The target is a four helix bundle protein from a Gemmatimonadaceae bacterium.

Target sequence: MPQGIKEDRIWRVTAYRLALYLADMAVIDTAALVADPRFAGKVPQLCDAAGSVAANIAEGYPRRSSKDRVKFYDYALTSLAETKSWYIQIRSALDGKVMDERLATMLSISRLVHTMMRSARKYGQILPPPASDEKESDSPPRRSA

Starting binder sequence: DEDEDEVINKLVKLIEKRVKDDLDDDDRKELKAFLKKLLKNISGDFTPKQLRKLVKAIKSKINKKPKNIEEAKEIIKEVARQFMREIILED

Computed backbone of the complex, before any changes:
């Protein structure tokens, strides 16, 4: 990974790293399918949906508004559901163990993002704590002075 | 500094040498397309050093002389999967 992303606080967000991993797995899993007429139309859809999971986490992470953070994390969950649907539709082209690992990865992302949404909702309209290195932040909101 | 196209061309030549079945022009085009999709789309995750390590790992595994292009692709996918897991998930 480029050094710049490892120095970004988002690199400590477990859901973000798993989503990047999922996006790369989507590329690897479909690389042999790009010329296969059974799957060629599904390849870009899967890869785009998988990439959107990480993109939406990254969009929500720096937001100060709890409402905005929850919105983008919800978009990440929507992209994740789409990614799962495309993976199911190409399951005949994948080793069963690969499919099982992808489903487990997507479940982990879903659980982590839901935890991040619950944490963001605890603050209501109050800005969450200053940027933290911790994943799935659950720090209570600070009241306005 | 090796760019992705240079890496792809080197891998195609290596795989052609190692695969037991002869490759025709259509096989070489298919293999190049597969490698291009694989490496170009995930290369943003690699430093040049990491890309060289990936290529070395692929070369090592292809030395087992896969029977055909499909076996070579499966080997390359598994090496890439393991490599990306190590880079992204394991510090």
């Amino acid at each position: 990974m480029p050094q710049g992303i490892k120095e970004d606080r988002i690199w400590r967000v477990t859901a973000y790293r798993l989503a990047l991993y999922l996006a790369d797995m989507a590329v690897i899993d479909t690389a042999a399918l790009v010329a296969d007429p059974r799957f060629a139309g599904k390849v870009p859809q899967l890869c785009d949906a998988a990439g959107s999971v990480a993109a939406n986490i990254a969009e929500g992470y720096p937001r100060r508004s709890s409402k905005d953070r929850v919105k983008f994390y919800d978009y990440a969950l929507t992209s994740l559901a789409e990614t799962k649907s495309w993976y199911i539709q190409i399951r005949s082209a994948l080793d069963g163990k690969v499919m099982d690992e992808r489903l487990a990865t997507m479940l982990s992302i879903s659980r982590l993002v839901h935890t991040m949404m619950r944490s963001a909702r605890k603050y209501g309209q109050i800005l969450p704590p200053p940027a933290s290195d911790e994943k799935e932040s659950d720090s209570p909101p600070r009241r306005s002075a | 500094d090796e760019d992705e196209d240079e890496v792809i061309n080197k891998l195609v030549k290596l795989i052609e040498k190692r695969v037991k079945d002869d490759l025709d022009d259509d096989d070489r085009k298919e293999l190049k397309a597969f490698l291009k999709k694989l490496l170009k789309n995930i290369s943003g995750d690699f430093t040049p050093k990491q890309l060289r390590k990936l290529v070395k790992a692929i070369k090592s595994k292809i030395n087992k002389k896969p029977k055909n292009i499909e076996e070579a692709k499966e080997i390359i996918k598994e090496v890439a999967r393991q490599f990306m897991r190590e880079i992204i998930l394991e510090d």

All structures and binding outcomes here are computer predictions, not measurements.

## Mutant 1: position 38

With valine in place of Leu38, on the binder's second helix, predicted affinity for the target is higher. Leucine lies against the target's Ile28 and Ala31, whereas the shorter valine only grazes Ala31. Binder Ile42 and Met84 also lose contact with target Val27 and Asp24, respectively. Fewer contacts do not explain a gain, though a smaller side chain may let the helices settle together more comfortably. This mutant becomes the working design.

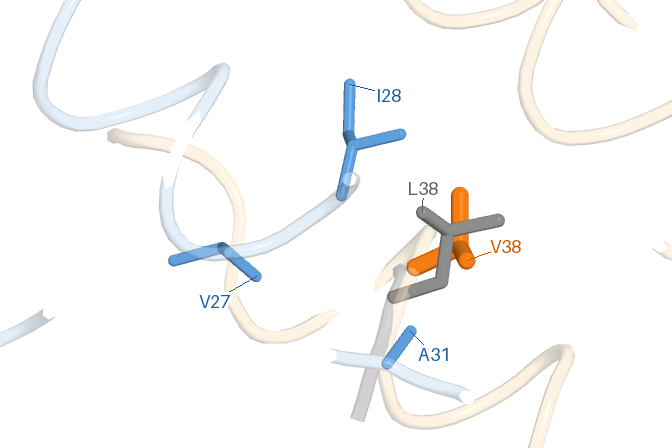
Valine (orange) in place of Leu38 (gray), with target residues Val27, Ile28 and Ala31 in blue. Dashes in these pictures mark polar contacts in a single prediction; the text follows the consensus of the predictions, so the two can differ.

## Mutant 2: positions 80 and 87

With valine in place of Ala80 and phenylalanine in place of Ile87, both on the binder's fourth helix, computed affinity declines sharply relative to the working design. Valine keeps alanine's contact with target Ile28, and phenylalanine keeps target Met1 while reaching Lys6. Binder Ile42, however, loses touch with target Ile28. The added bulk may wedge the surfaces apart, but either substitution could be responsible.

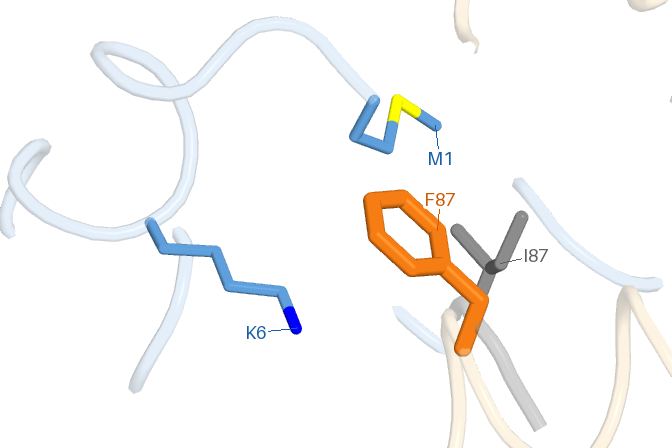
Phenylalanine in place of Ile87, with target Met1 and Lys6.

## Mutant 3: positions 37, 80 and 85

For leucine in place of Lys37, tyrosine in place of Ala80 and valine in place of Arg85, predicted binding is much lower. No reliable bound arrangement emerges. In the working design, Lys37 rests on target Ala31 and Val34, Ala80 meets target Ile28, and Arg85 lies on target Tyr21 while pairing with Glu101. Tyrosine may not fit alanine's space, and valine cannot form a salt bridge, but these effects cannot be separated.

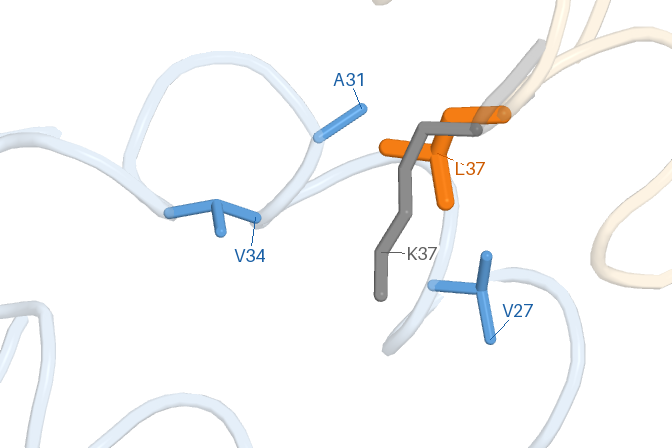
Leucine in place of Lys37, overlaid on the earlier design's pose, with target Val27, Ala31 and Val34.

## Mutant 4: positions 33, 37 and 77

Given glutamine in place of Ala33, isoleucine in place of Lys37 and glutamine in place of Lys77, the binder is expected to be a tighter partner. Isoleucine covers target Ala31 and Val34 as lysine does, plausibly suiting this nonpolar patch better without a charge. On the fourth helix, Gln77 stays against target Ile28 and adds a hydrogen bond to its backbone. Neither residue at binder position 33 contacts the target consistently. The three substitutions share the credit, and all enter the working design.

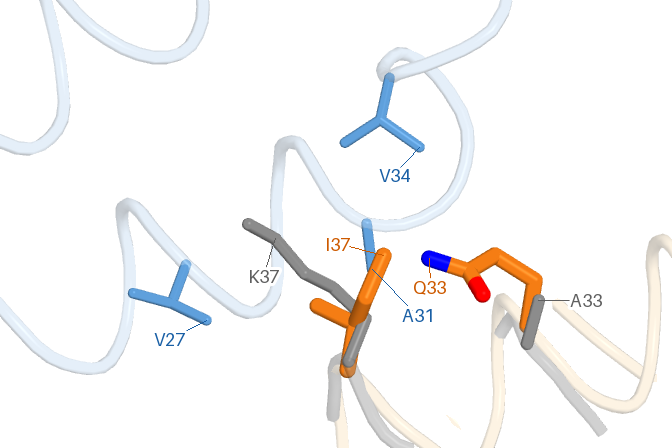
Isoleucine in place of Lys37 and glutamine in place of Ala33, with target Val27, Ala31 and Val34.

## Mutant 5: position 34

With alanine in place of Phe34, the binder is predicted to bind far less strongly. The phenyl ring on the second helix covers target Ala31 and Ala32, while alanine just brushes Ala31. Such small target residues probably leave a shallow surface that takes a large nonpolar side chain to fill.

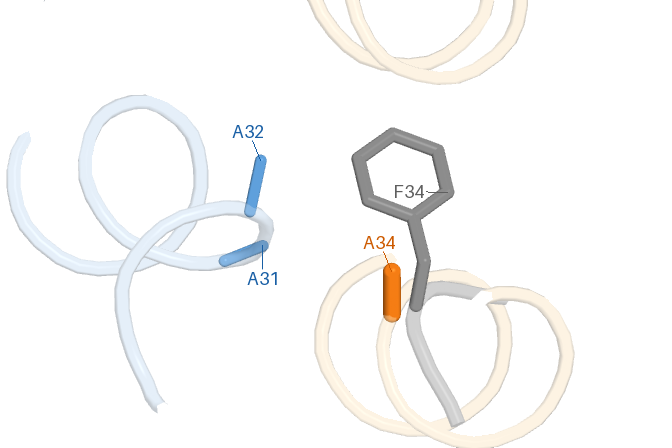
Alanine in place of Phe34, with target Ala31 and Ala32.

## Mutant 6: position 81

Histidine in place of Arg81 leaves a much weaker binder in the prediction. Arginine extends from the fourth helix across target Met25 and Val98 and forms a salt bridge with Asp29, despite the nearby positive charge of Arg102. Histidine touches target Met25 and Ile28 and hydrogen bonds to Asp29, but misses Val98. Being shorter and mostly neutral, it likely lacks the reach and charge this site favors.

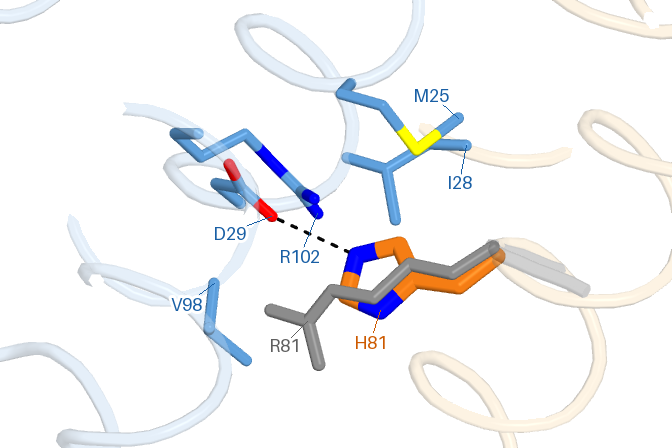
Histidine in place of Arg81, with target Met25, Ile28, Asp29, Val98 and Arg102.

## Mutant 7: position 91

With glycine in place of Asp91, the binder's last residue, modelled affinity is about the same. Aspartate forms a salt bridge with target Lys6, and glycine makes no lasting contact. A charge pair on a loose, probably water-exposed chain end seems to contribute little. The working design keeps Asp91.

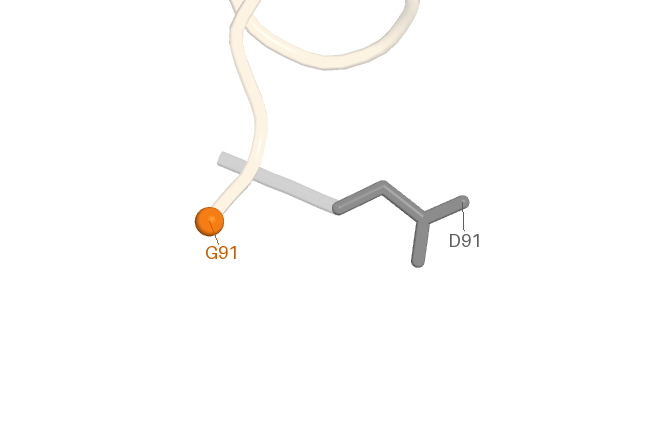
Glycine in place of Asp91, with the old binder overlaid on the new pose and no target residue close enough to draw.

## Mutant 8: position 89

With methionine in place of Leu89, near the end of the fourth helix, computed affinity falls below that of the working design. Leucine nestles against target Arg17, Leu18 and Tyr21, and methionine retains only the last two. Branched leucine may fill this spot better than a slender, flexible chain. A new contact between binder Gln33 and target Val34 does not compensate.

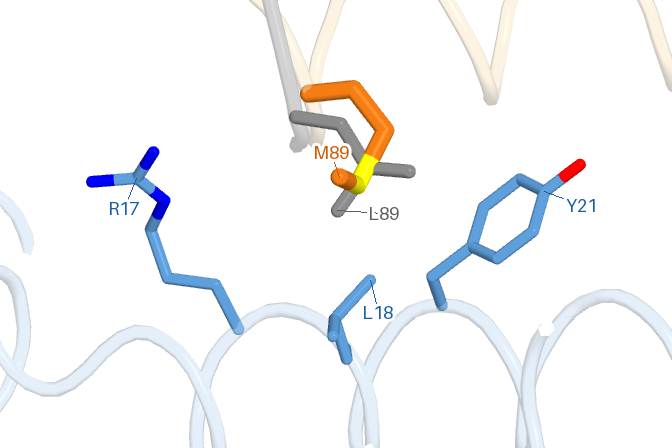
Methionine in place of Leu89, with target Arg17, Leu18 and Tyr21.

## Mutant 9: position 42

For valine in place of Ile42, on the second helix, predicted binding holds roughly steady. Isoleucine rests on target Ile28, which valine scarcely reaches. Meanwhile, binder Gln33 picks up target Val34 and binder Met84 picks up target Asp24. Either these contacts offset the loss or the missing methyl group matters little. Ile42 stays.

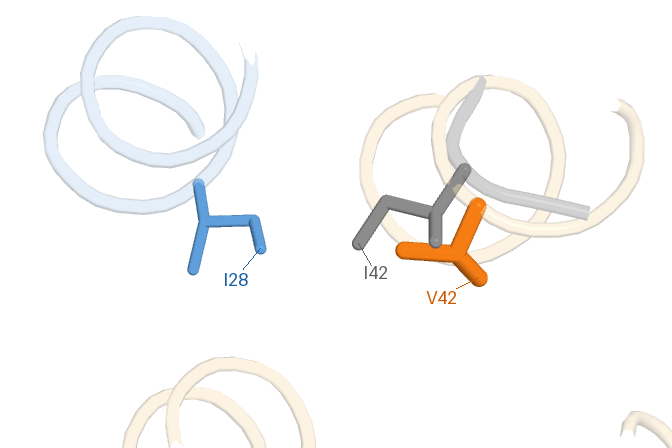
Valine in place of Ile42, with target Ile28.

## Mutant 10: positions 41, 45 and 77

Given tyrosine in place of Asn41, lysine in place of Asp45 and isoleucine in place of Gln77, the binder is expected to be a far looser partner. Tyrosine keeps target Val27 and adds a hydrogen bond to Asp24. Lysine turns a likely repulsion from target Asp24 into a salt bridge, but loses aspartate's contacts with Met1, including a backbone hydrogen bond.

Isoleucine's side chain cannot hydrogen bond to the backbone of target Ile28 and only skims that residue and Ala32. Binder Ile88 also lets go of target Arg17. Together these losses appear to outweigh the new bonds.

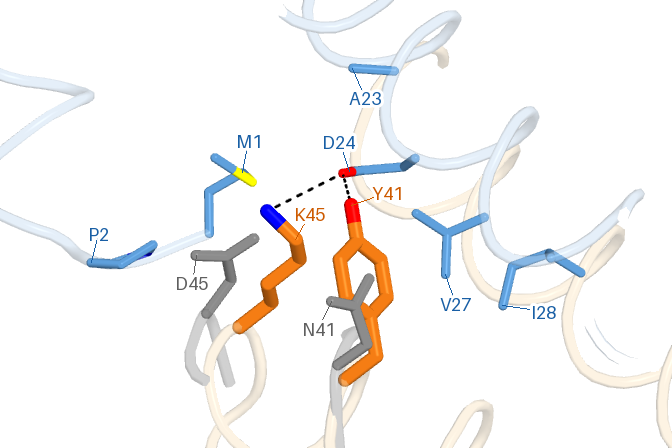
Lysine in place of Asp45 and tyrosine in place of Asn41, with target residues including Met1, Asp24 and Val27.

## Mutant 11: positions 81 and 85

With glutamine in place of Arg81 and methionine in place of Arg85, the binder is predicted to bind much less strongly. Both arginine salt bridges disappear. Glutamine hydrogen bonds to target Asp29 and trades Met25 and Val98 for Ile28, while methionine merely touches target Glu101 and leaves Tyr21. Binder Ile87 and Ile88 also slip off target Met1. Neutral side chains seem poor matches for these two acidic residues, though each substitution's share is unknown.

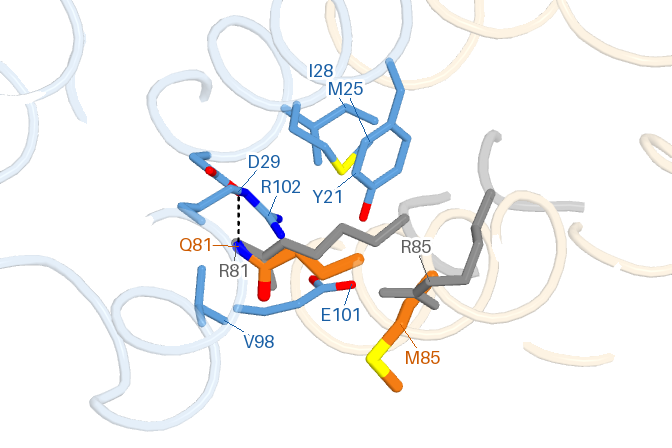
Glutamine in place of Arg81 and methionine in place of Arg85, with target residues including Tyr21, Asp29 and Glu101.

## Mutant 12: position 88

Glutamate in place of Ile88 makes the modelled binder far weaker. No dependable complex is found. Isoleucine, late in the fourth helix, sits among target Met1, Arg17, Leu20 and Tyr21, and its backbone hydrogen bonds to Arg17. Burying a negative charge in this largely nonpolar pocket, close to target Asp24, is probably costly.

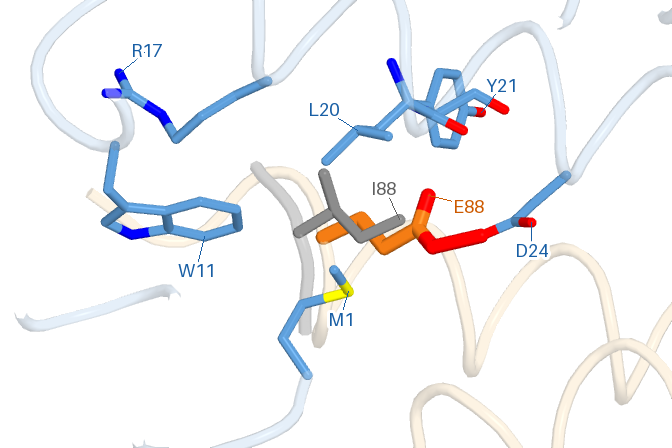
Glutamate in place of Ile88, with target Met1, Trp11, Arg17, Leu20, Tyr21 and Asp24.

## Mutant 13: positions 34, 81 and 91

With valine in place of Phe34, methionine in place of Arg81 and leucine in place of Asp91, predicted affinity is much lower. The binder's placement is too uncertain to read contacts from. The substitutions remove the ring over target Ala31 and Ala32 and the charges that pair with target Asp29 and Lys6. Earlier single substitutions suggest that positions 34 and 81 matter more than 91.

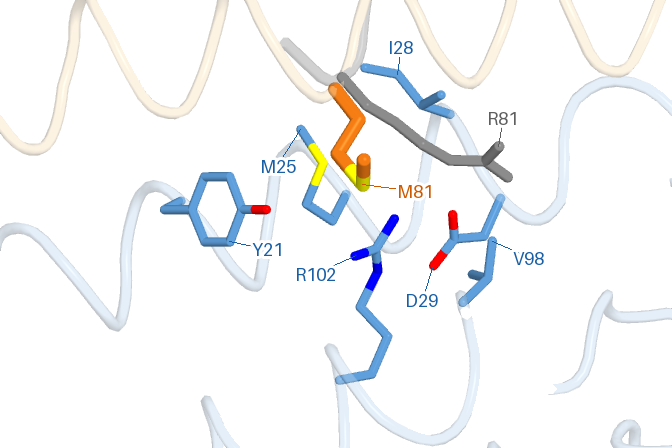
Methionine in place of Arg81, with target residues including Met25, Asp29 and Val98.

## Mutant 14: positions 41 and 45

With glutamine in place of Asn41 and arginine in place of Asp45, both on the second helix, computed affinity improves over the working design. Glutamine, one carbon longer than asparagine, keeps target Val27 and gains a hydrogen bond to Asp24. Arginine replaces a like-charge pairing with a salt bridge to that same aspartate. Unlike lysine in mutant 10, it also preserves the packing and backbone hydrogen bond with target Met1.

Satisfying Asp24 while holding Met1 plausibly explains the gain, even though binder Ile88 loses Met1 and binder Arg85 loses a hydrogen bond to target Tyr21. Neither substitution is tested alone, and both join the working design.

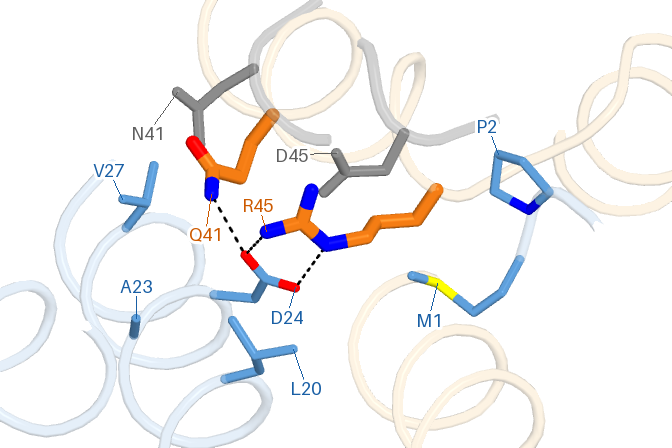
Arginine in place of Asp45 and glutamine in place of Asn41, with target residues including Met1, Asp24 and Val27.

## Mutant 15: positions 41, 81 and 87

For glutamate in place of Gln41, valine in place of Arg81 and valine in place of Ile87, predicted binding is far lower. Glutamate puts a negative charge beside target Asp24, where glutamine offers a hydrogen bond. Val81 keeps target Met25 but loses Val98 and the Asp29 salt bridge, while Val87 still touches target Met1. The two charge changes are the likeliest causes.

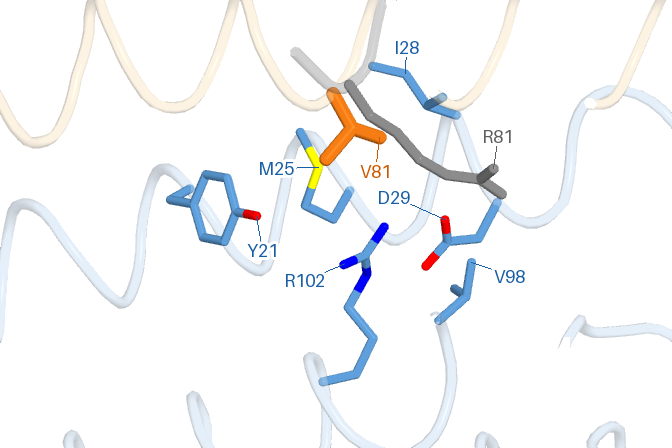
Valine in place of Arg81, with target residues including Met25, Asp29 and Val98.

## Mutant 16: positions 77, 85 and 89

Given asparagine in place of Gln77, tyrosine in place of Arg85 and phenylalanine in place of Leu89, the binder is expected to be a much looser partner. The shorter asparagine touches target Ile28 without bonding to its backbone. Tyrosine stays on target Tyr21 but gives up the Glu101 salt bridge, and phenylalanine meets target Leu18 and Tyr21 as leucine does. Binder Asp91 also parts from target Lys6. The lost polar contacts may account for the drop, although no substitution is isolated.

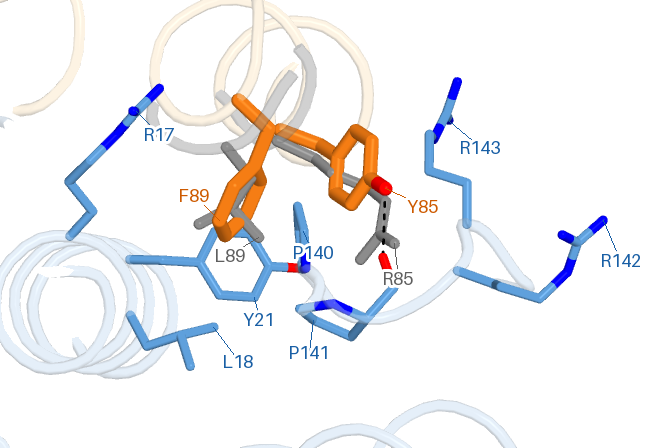
Phenylalanine in place of Leu89 and tyrosine in place of Arg85, with target Arg17, Leu18, Tyr21 and Pro140 through Arg143.

## Mutant 17: position 34

With tyrosine in place of Phe34, the binder is predicted to bind far less strongly. Both rings cover target Ala31 and Ala32, so those contacts do not explain the difference. The added hydroxyl may be crowded or lack a partner, and nearby, binder Gln33 and Gln77 lose their packing with target Val34 and Ile28, respectively.

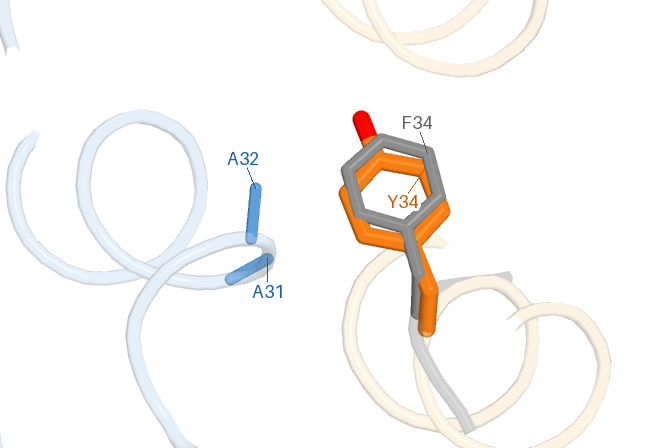
Tyrosine in place of Phe34, with target Ala31 and Ala32.

## What the predictions favor

The best design is mutant 14, which carries Gln33, Ile37, Val38, Gln41, Arg45 and Gln77. Its interface is confidently modelled, and its predicted binding is far stronger than the starting binder's.

Final binder sequence: DEDEDEVINKLVKLIEKRVKDDLDDDDRKELKQFLKIVLKQISGRFTPKQLRKLVKAIKSKINKKPKNIEEAKEIIQEVARQFMREIILED

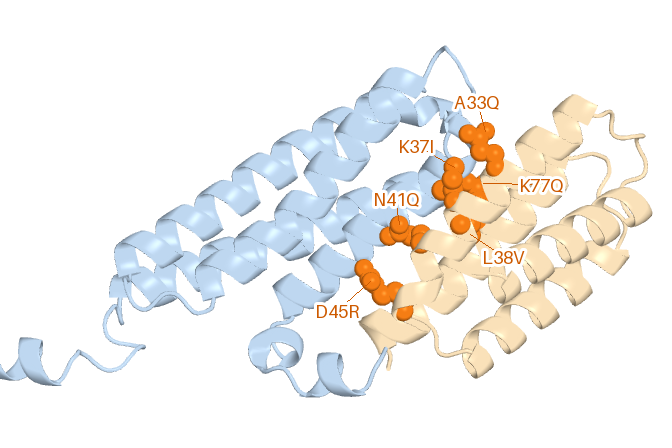
The final complex, with the target in pale blue, the binder in pale orange and side chains that differ from the start as orange spheres.

The predictions favor closely fitted nonpolar side chains at two patches. Around target Ile28, Ala31 and Ala32, the binder does best with phenylalanine at 34 and valine at 38, alongside isoleucine at 37 and alanine at 80. Around target Arg17, Leu18 and Tyr21, it does best with Ile88 and Leu89.

The target's acidic residues appear to want long, positive partners: binder Arg81 for Asp29, Arg85 for Glu101, and Arg45, with neutral Gln41, for Asp24. Binder Gln77 adds a hydrogen bond to the backbone of target Ile28. Of these, only Arg81 is tested on its own.

Binder positions 42 and 91 tolerate the smaller residues tried. The predictions argue against shrinking Phe34 or adding a hydroxyl to it, replacing Arg81, or putting a negative charge at 88. Combined substitutions also suggest avoiding bulk at 80, a neutral residue at 85 and acidic side chains facing target Asp24.